The target is an HMA domain-containing protein from Bacteroidota.

Target sequence, which may be one domain of the protein: MKTLKIFIILLVLTTGIAKAQFTKAELQVSGLTCALCAKAAEKSLKSLPFIGEIKTDLIRNTYLLTFKPGEQVNFDQISKKVRDAGFFVNNLKATFNFAGIQVADNHFSYGGDTFQLMNAGKSPEGETALTIIDKGFAPKSVSKKYLGQLADTPASGSGRVYHVAI

Starting nanobody, numbered straight along the chain like the target: QVKLQQSGGGLVQPGGSLRLSCAASESLSNFGRMGWYRQAPGNQRELVATIFRNGITAYADSVKGRFTISRDNAKNTVYLQMNNLEPGDTAVYYCNLVRPVDDGTIAEYWGQGTQVTVSS

In silico complex, binder last:
Amino acid sequence: MKTLKIFIILLVLTTGIAKAQFTKAELQVSGLTCALCAKAAEKSLKSLPFIGEIKTDLIRNTYLLTFKPGEQVNFDQISKKVRDAGFFVNNLKATFNFAGIQVADNHFSYGGDTFQLMNAGKSPEGETALTIIDKGFAPKSVSKKYLGQLADTPASGSGRVYHVAI
Amino acid sequence: QVKLQQSGGGLVQPGGSLRLSCAASESLSNFGRMGWYRQAPGNQRELVATIFRNGITAYADSVKGRFTISRDNAKNTVYLQMNNLEPGDTAVYYCNLVRPVDDGTIAEYWGQGTQVTVSS
Repeated sequence: MKTLKIFIILLVLTTGIAKAQFTKAELQVSGLTCALCAKAAEKSLKSLPFIGEIKTDLIRNTYLLTFKPGEQVNFDQISKKVRDAGFFVNNLKATFNFAGIQVADNHFSYGGDTFQLMNAGKSPEGETALTIIDKGFAPKSVSKKYLGQLADTPASGSGRVYHVAI
Repeated sequence: QVKLQQSGGGLVQPGGSLRLSCAASESLSNFGRMGWYRQAPGNQRELVATIFRNGITAYADSVKGRFTISRDNAKNTVYLQMNNLEPGDTAVYYCNLVRPVDDGTIAEYWGQGTQVTVSS
């Protein structure tokens, strides 16, 4: 009886400590051929309400995006901003904190969207980098490889289904 | 395969104006980014102005307020309006059109170059 009460108290304490969220992303962009072009693309990305700080690495053609706490991240909007500016998303690796998130059958839900883990051996814990492999987030050869192996999963409700790799 | 034909350069006095044109052999909607570069003797080629598919423009600090990039999609032509020209603007100007390729690379196309000379 006393051990059950202690267990319940510990469960309550752990549920209040951390928040599940996307915290940052590393965005690699093809077509980024000059510093002025990199600045214009950065300005386009900064217009998204959930993006806070952007650090640009021209050597690796990457942007390190920091997401605003508590804001819902929309990856399709990131891809659209990049493509509308005439660039190509080559890789998008987003860090997600799995605090309190249940992963069932390699799926988890966050912010009304569903995420399918393509290659998770164990349930992810804590901050884990997720590479989005859908069309518009990777070269055609990469996305076609993964999508060609799996049937398309319809969106549940109004949400979007993203396919991600660890 | 994409051909870019430039026109509109020449000799001008300081304070004068020129309009450069770059006609593409195919629709401008096929490109993500369009721009103008310049190269003076002994210097590296530098970006002067760019316009993206979504209409965003960007300019080098040395030409802001004096140069305007624009396009006419019906004529498949990109323009650079150059006002209040200075001797330091003397260079060969090149148009550049860029499209991303869905293998994660880019394709770049360059015009033949147009001499602009601002003689004091």

Every structure and binding outcome here is a computer prediction, and none has been measured.

The first design makes three substitutions in the nanobody, F52→L, P100→F and G104→E, and the predicted verdict is improved binding. In CDR2, L52 rests against the target's A40 and A85, as the phenylalanine did. In CDR3, F100 keeps proline's contact with the target's F87 and F88 while trading G86 for R83. E104 gives up glycine's backbone hydrogen bond to the target's S30, lying instead along P139 and K140 and bonding to the K140 backbone.

Nearby, the binder's R33 moves from the target's C37 to hydrogen-bond with the backbone of A85, and the binder's D102 loses its backbone bond to K140. No single substitution can take the credit, and all three go into the baseline, the best design so far.

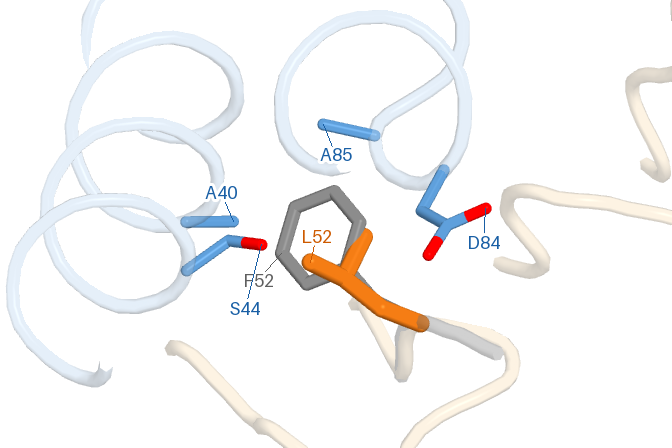
F52→L beside the target's A40, S44, D84 and A85, with the old binder laid onto the new pose, the old side chain gray, the new one orange and target residues blue. Each close-up shows one of several predicted models, with close polar atoms joined by dashes; the text counts only contacts that most of the models share.

The R33→A variant, altered in CDR1, is predicted to be less able to bind than the baseline. Arginine lies against the target's A85 and hydrogen-bonds to its backbone, whereas alanine only grazes C37. The binder's R53 also loses a salt bridge to the target's D84. New contacts from the binder's T50 and L52 apparently cannot compensate, so R33 stays.

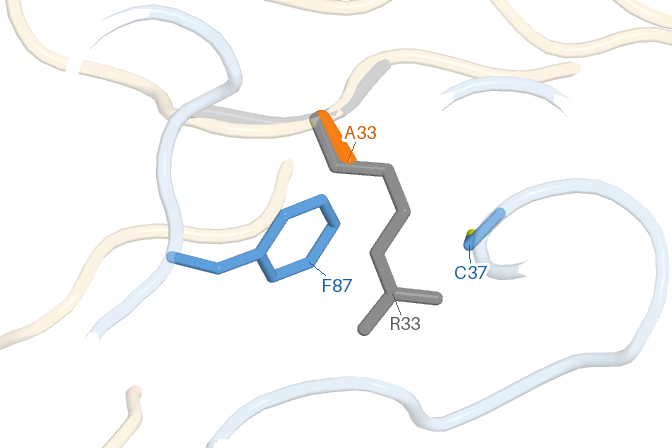
R33→A with the target's C37 and F87, the old binder laid onto the new pose.

Following T57→E, V98→Y and E104→M together, modelled binding is reduced. In the baseline, T57 in CDR2 makes a backbone hydrogen bond to the target's K43, V98 in CDR3 brushes G86, and E104 holds on to P139 and K140. The variant cannot be placed reliably on the target, so there are no new contacts to compare and no way to single out a culprit. All three are dropped.

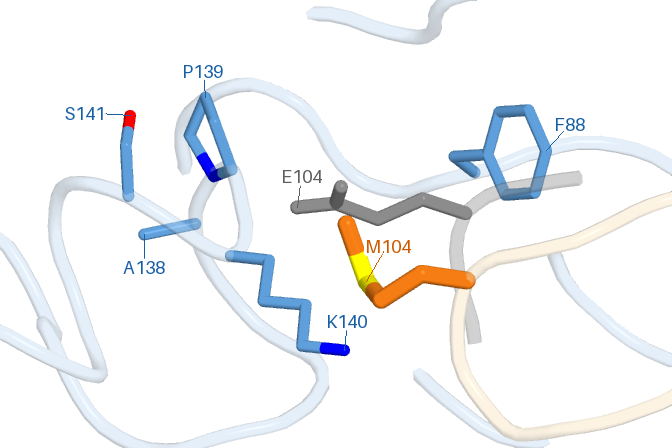
E104→M near the target's F88, P139 and K140.

For R33→K, the computed verdict is sharply reduced binding. Lysine keeps the positive charge, yet the arginine's hold on the target's A85 gives way to a complex with no dependable arrangement. Charge alone therefore seems insufficient. Arginine's longer reach and flat, hydrogen-bonding guanidinium group may be what suits this stretch of target backbone, and the baseline keeps it.

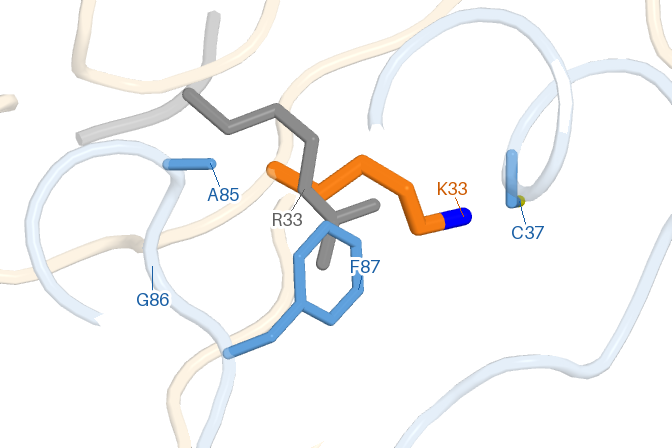
R33→K among the target's C37, A85, G86 and F87.

The G32→P substitution in CDR1 is expected to leave the binder much better able to bind. Glycine only skims the target's D84, while the proline ring settles against G86, where the lack of a side chain allows a close approach. Proline also restricts a flexible backbone, which may steady the neighboring R33. The gain comes even though the binder's R53 loses its salt bridge to the target's D84, along with an unfavorable closeness to K80. P32 joins the baseline.

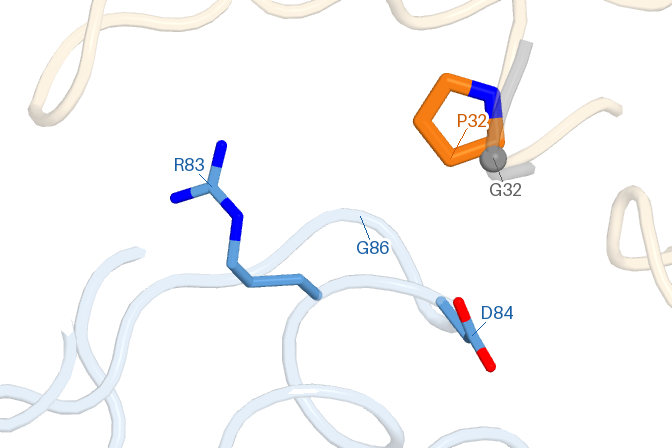
G32→P alongside the target's R83, D84 and G86.

Following L52→A, predicted binding falls steeply. Leucine covers the target's A40 and A85, but alanine makes only glancing contact with D84 and A85, and the binder's R33 loses its hydrogen bond to A85. Two alanines offer a small nonpolar surface that probably needs a sizable side chain, such as leucine or the original phenylalanine, to reach it. L52 remains.

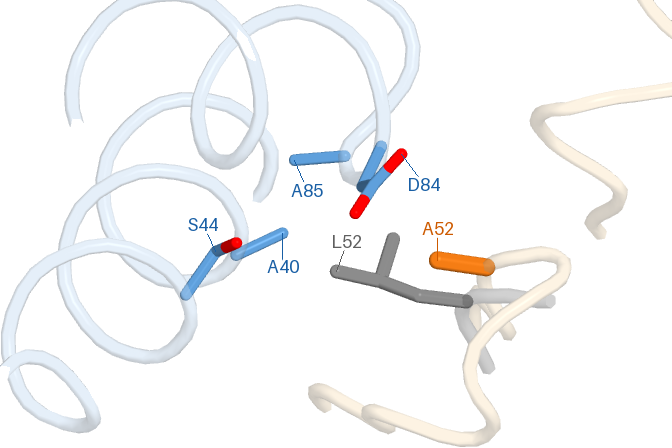
L52→A facing the target's A40, S44, D84 and A85.

The modelled verdict on E104→W is essentially unchanged binding. Tryptophan gives up the hydrogen bond to the target's K140 backbone but spreads across K135, P139 and K140. The binder's R33 and D103 also gain hydrogen bonds, to G86 and R83 on the target. The new contacts may offset the lost bond, which suggests that a negative charge is optional here. The baseline keeps E104.

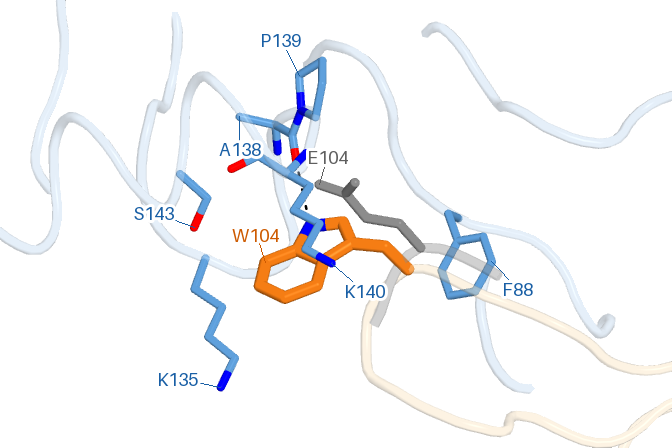
E104→W with the target's F88, K135, P139 and K140.

A design combining P32→H, I56→V and F100→H is predicted to bind about as well as the baseline. H32 leans on the target's D84 instead of G86. In CDR2, V56 keeps isoleucine's contact with the target's K43 and S44 and adds A40. H100 stays against R83 and F88, exchanges G86 for F87, and hydrogen-bonds to the backbone of R83 and F87, which phenylalanine's ring cannot do. Gains and losses could be cancelling, so none of the three is shown to be neutral alone, and none is kept.

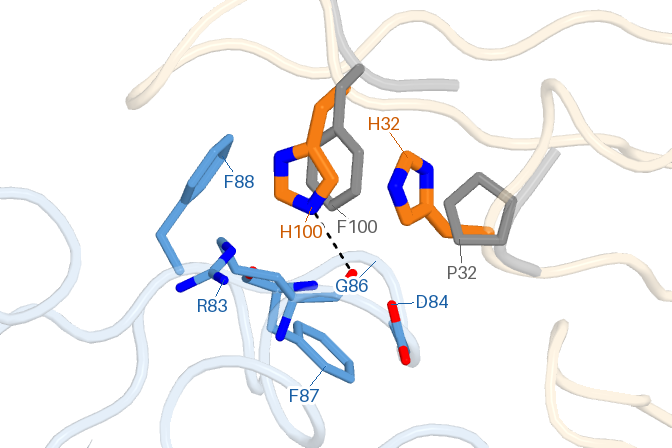
F100→H and P32→H around the target's R83, D84, G86, F87 and F88.

Following E104→G, which restores the starting residue, computed binding is reduced. Glycine loses both the contact and the hydrogen bond with the target's K140 and merely brushes F88. The binder's D103 loses its salt bridge to the target's K135, and the binder's K64 comes near the like-charged K39. Since tryptophan is tolerated, the likely need is for a side chain that can engage K140. E104 stays, now with evidence of its own contribution.

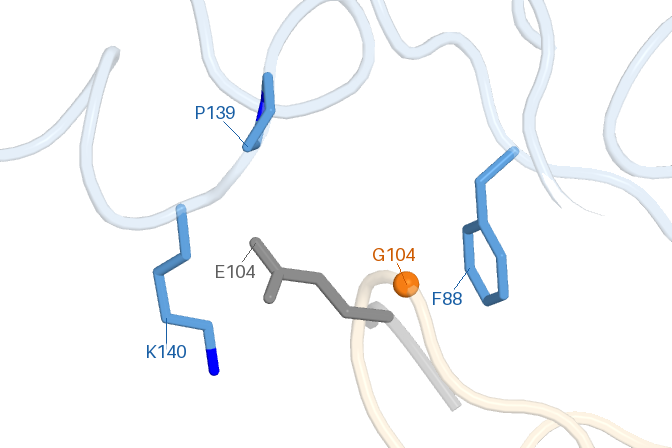
E104→G near the target's F88, P139 and K140.

For T50→V in CDR2, the predicted verdict is little change in binding. Threonine sits lightly against the target's L36 and A40, and valine, similar in shape but fully nonpolar, meets L36 more firmly. The binder's R33 also picks up a hydrogen bond to the target's G86 backbone. These additions bring no clear benefit, and T50 is retained.

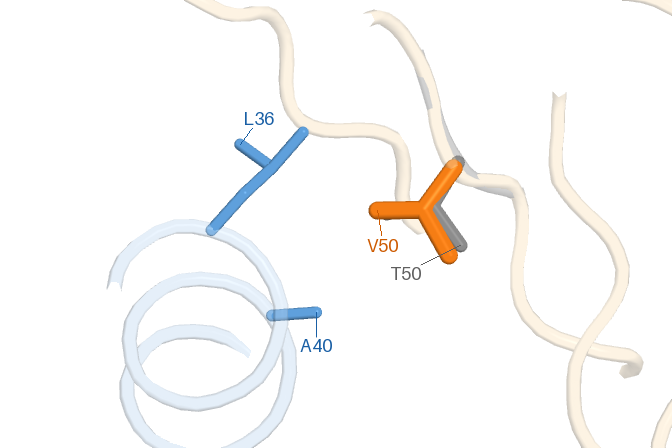
T50→V next to the target's L36 and A40.

The F100→W variant is expected to be less able to bind the target. Phenylalanine lies across the target's R83, G86 and F88, while tryptophan keeps R83 and F88 but loses G86. The double ring may be too bulky to sit as closely as a single ring can. The baseline keeps F100.

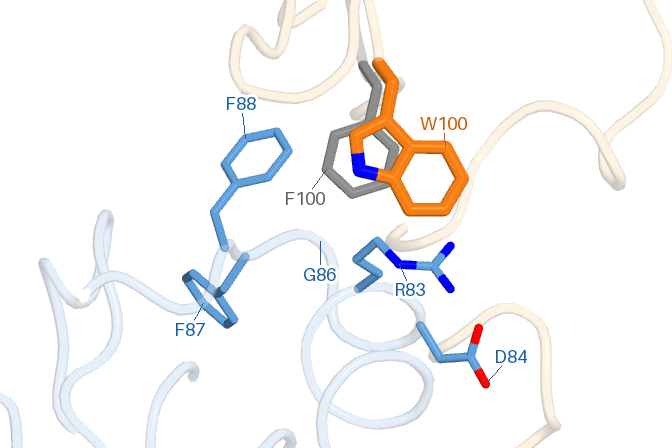
F100→W against the target's R83, G86, F87 and F88.

Following R33→I, E104→M and I106→M, modelled binding is greatly reduced. The baseline residues engage the target's A85 and F87 through R33, K140 through E104, and F88 through I106 in CDR3. No trustworthy complex emerges for the variant. Losing R33 is a plausible cause, since alanine and lysine both do poorly there, but the methionines may contribute too. None is carried forward.

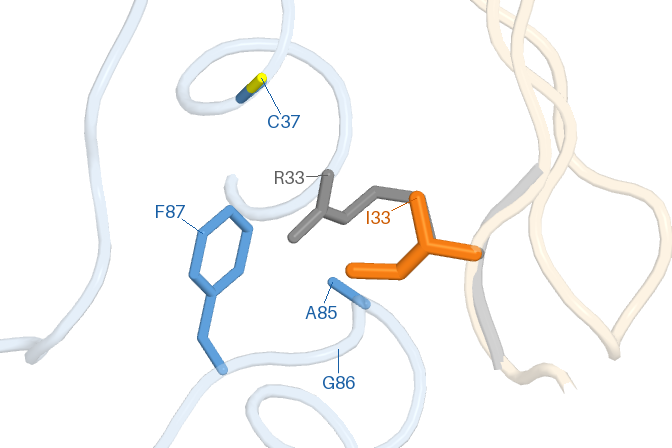
R33→I with the target's C37, A85, G86 and F87, the variant laid onto the earlier design's pose.

The computed verdict on N54→T in CDR2 is improved binding. Asparagine hovers at the edge of the target's S44 and D84, whereas threonine sits firmly against D84. Its short, branched side chain may fit this spot more snugly while remaining polar enough for an acidic neighbor. T54 enters the baseline.

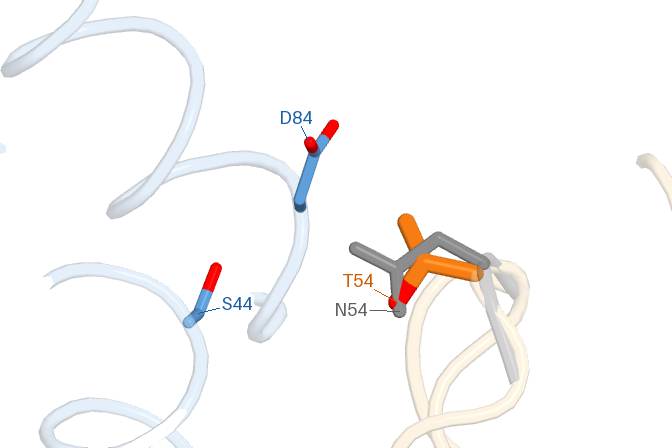
N54→T beside the target's S44 and D84.

The M34→S substitution in CDR1 is predicted to leave the binder about as able to bind as before. Neither methionine nor serine makes lasting contact with the target, which fits the outcome. This position usually points into a nanobody's core, so a level binding prediction says little about the effect on folding. M34 stays.

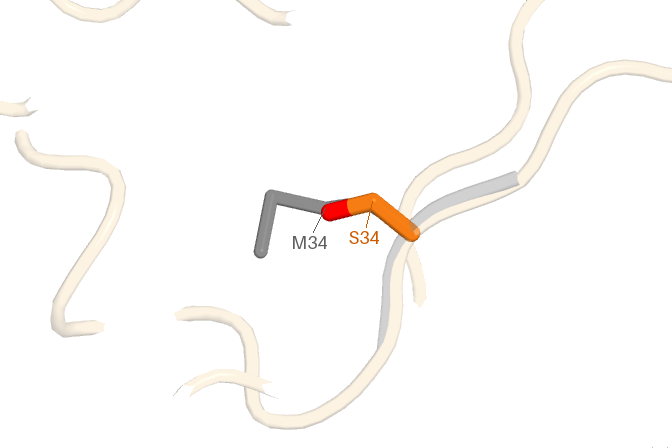
M34→S, with no target residue close enough to be drawn.

Following E104→D, expected binding is essentially unaltered. The shorter aspartate loses glutamate's snug contact with the target's P139 and K140 but still hydrogen-bonds to the K140 backbone, and the binder's D103 gains a backbone bond to the target's R83. Taken with tryptophan, this suggests that either a hydrogen bond or broad surface contact can serve here. The baseline keeps E104.

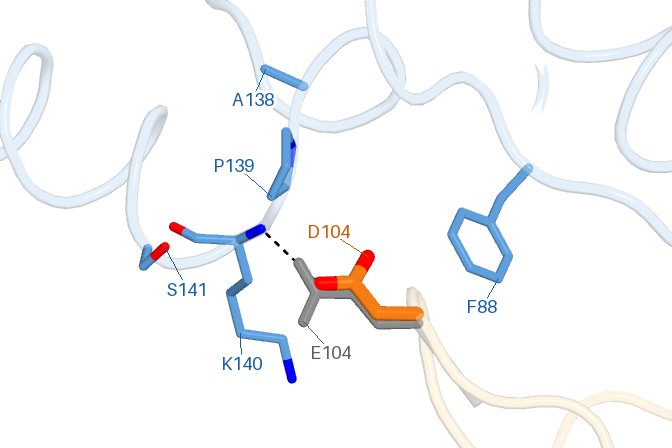
E104→D near the target's F88, P139 and K140.

For Y59→H in CDR2, the modelled verdict is much the same binding. Both rings make only faint contact with the target's L36, so the position probably contributes little either way. Y59 is left in place.

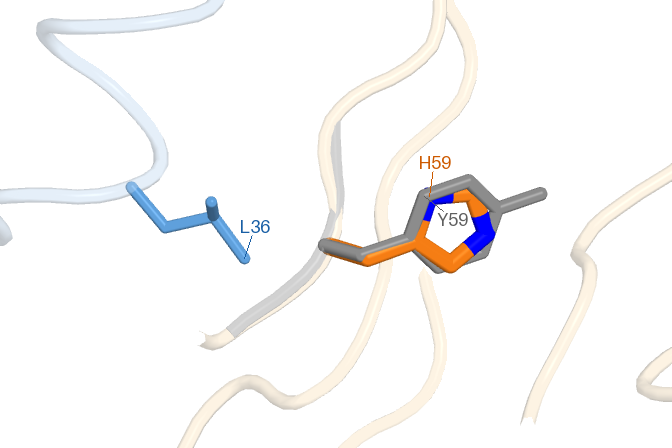
Y59→H next to the target's L36.

The variant with T50→Q, F100→W and I106→L is predicted to be far less able to bind. Q50 remains only loosely in touch with the target's L36 and A40 and now grazes C37. W100 again loses the target's G86, while L106 meets F88 as isoleucine did. Tryptophan is already unfavorable alone, but these modest contact changes do not explain so large a drop. All three are discarded.

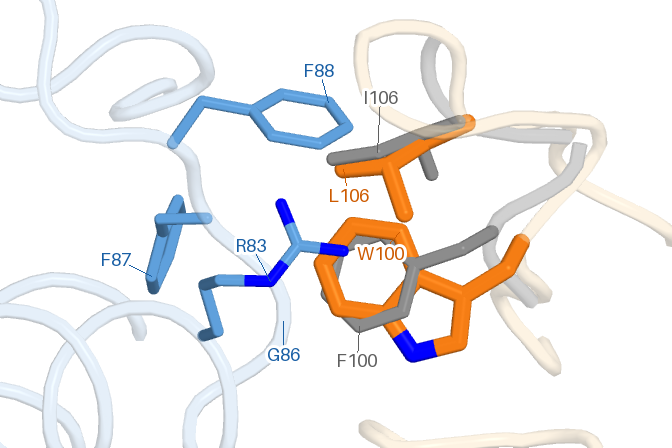
F100→W and I106→L around the target's R83, G86, F87 and F88.

The best design overall carries G32→P, F52→L, N54→T, P100→F and G104→E. It is predicted to bind far better than the starting nanobody, with a confidently modelled interface.

Final sequence: QVKLQQSGGGLVQPGGSLRLSCAASESLSNFPRMGWYRQAPGNQRELVATILRTGITAYADSVKGRFTISRDNAKNTVYLQMNNLEPGDTAVYYCNLVRFVDDETIAEYWGQGTQVTVSS

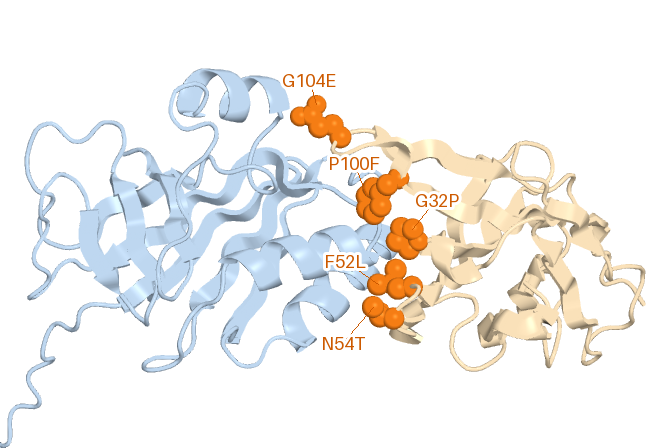
The whole final complex, with the target pale blue, the binder pale orange and side chains that differ from the start shown as orange spheres.

The predictions favor a binder that fits closely around the target's R83 to F88. They call for arginine at binder position 33 to bond to the A85 backbone, a substantial nonpolar side chain such as leucine at 52 to cover A40 and A85, and a single ring such as phenylalanine at 100 across R83, G86 and F88. Proline at 32 against G86 brings the largest predicted gain from one substitution, and threonine at 54 adds a further gain against D84.

At the target's K140, they favor a side chain at binder position 104 that makes real contact, with glutamate, aspartate and tryptophan about equal. Supporting contacts, never tested one at a time, come from the binder's L47 and A58 on the target's L36, I56 and T57 at K43, I106 on F88, and D103's salt bridge to K135. The changes to avoid are replacing R33, even with lysine, shrinking 52 to alanine or 104 to glycine, and enlarging 100 to tryptophan.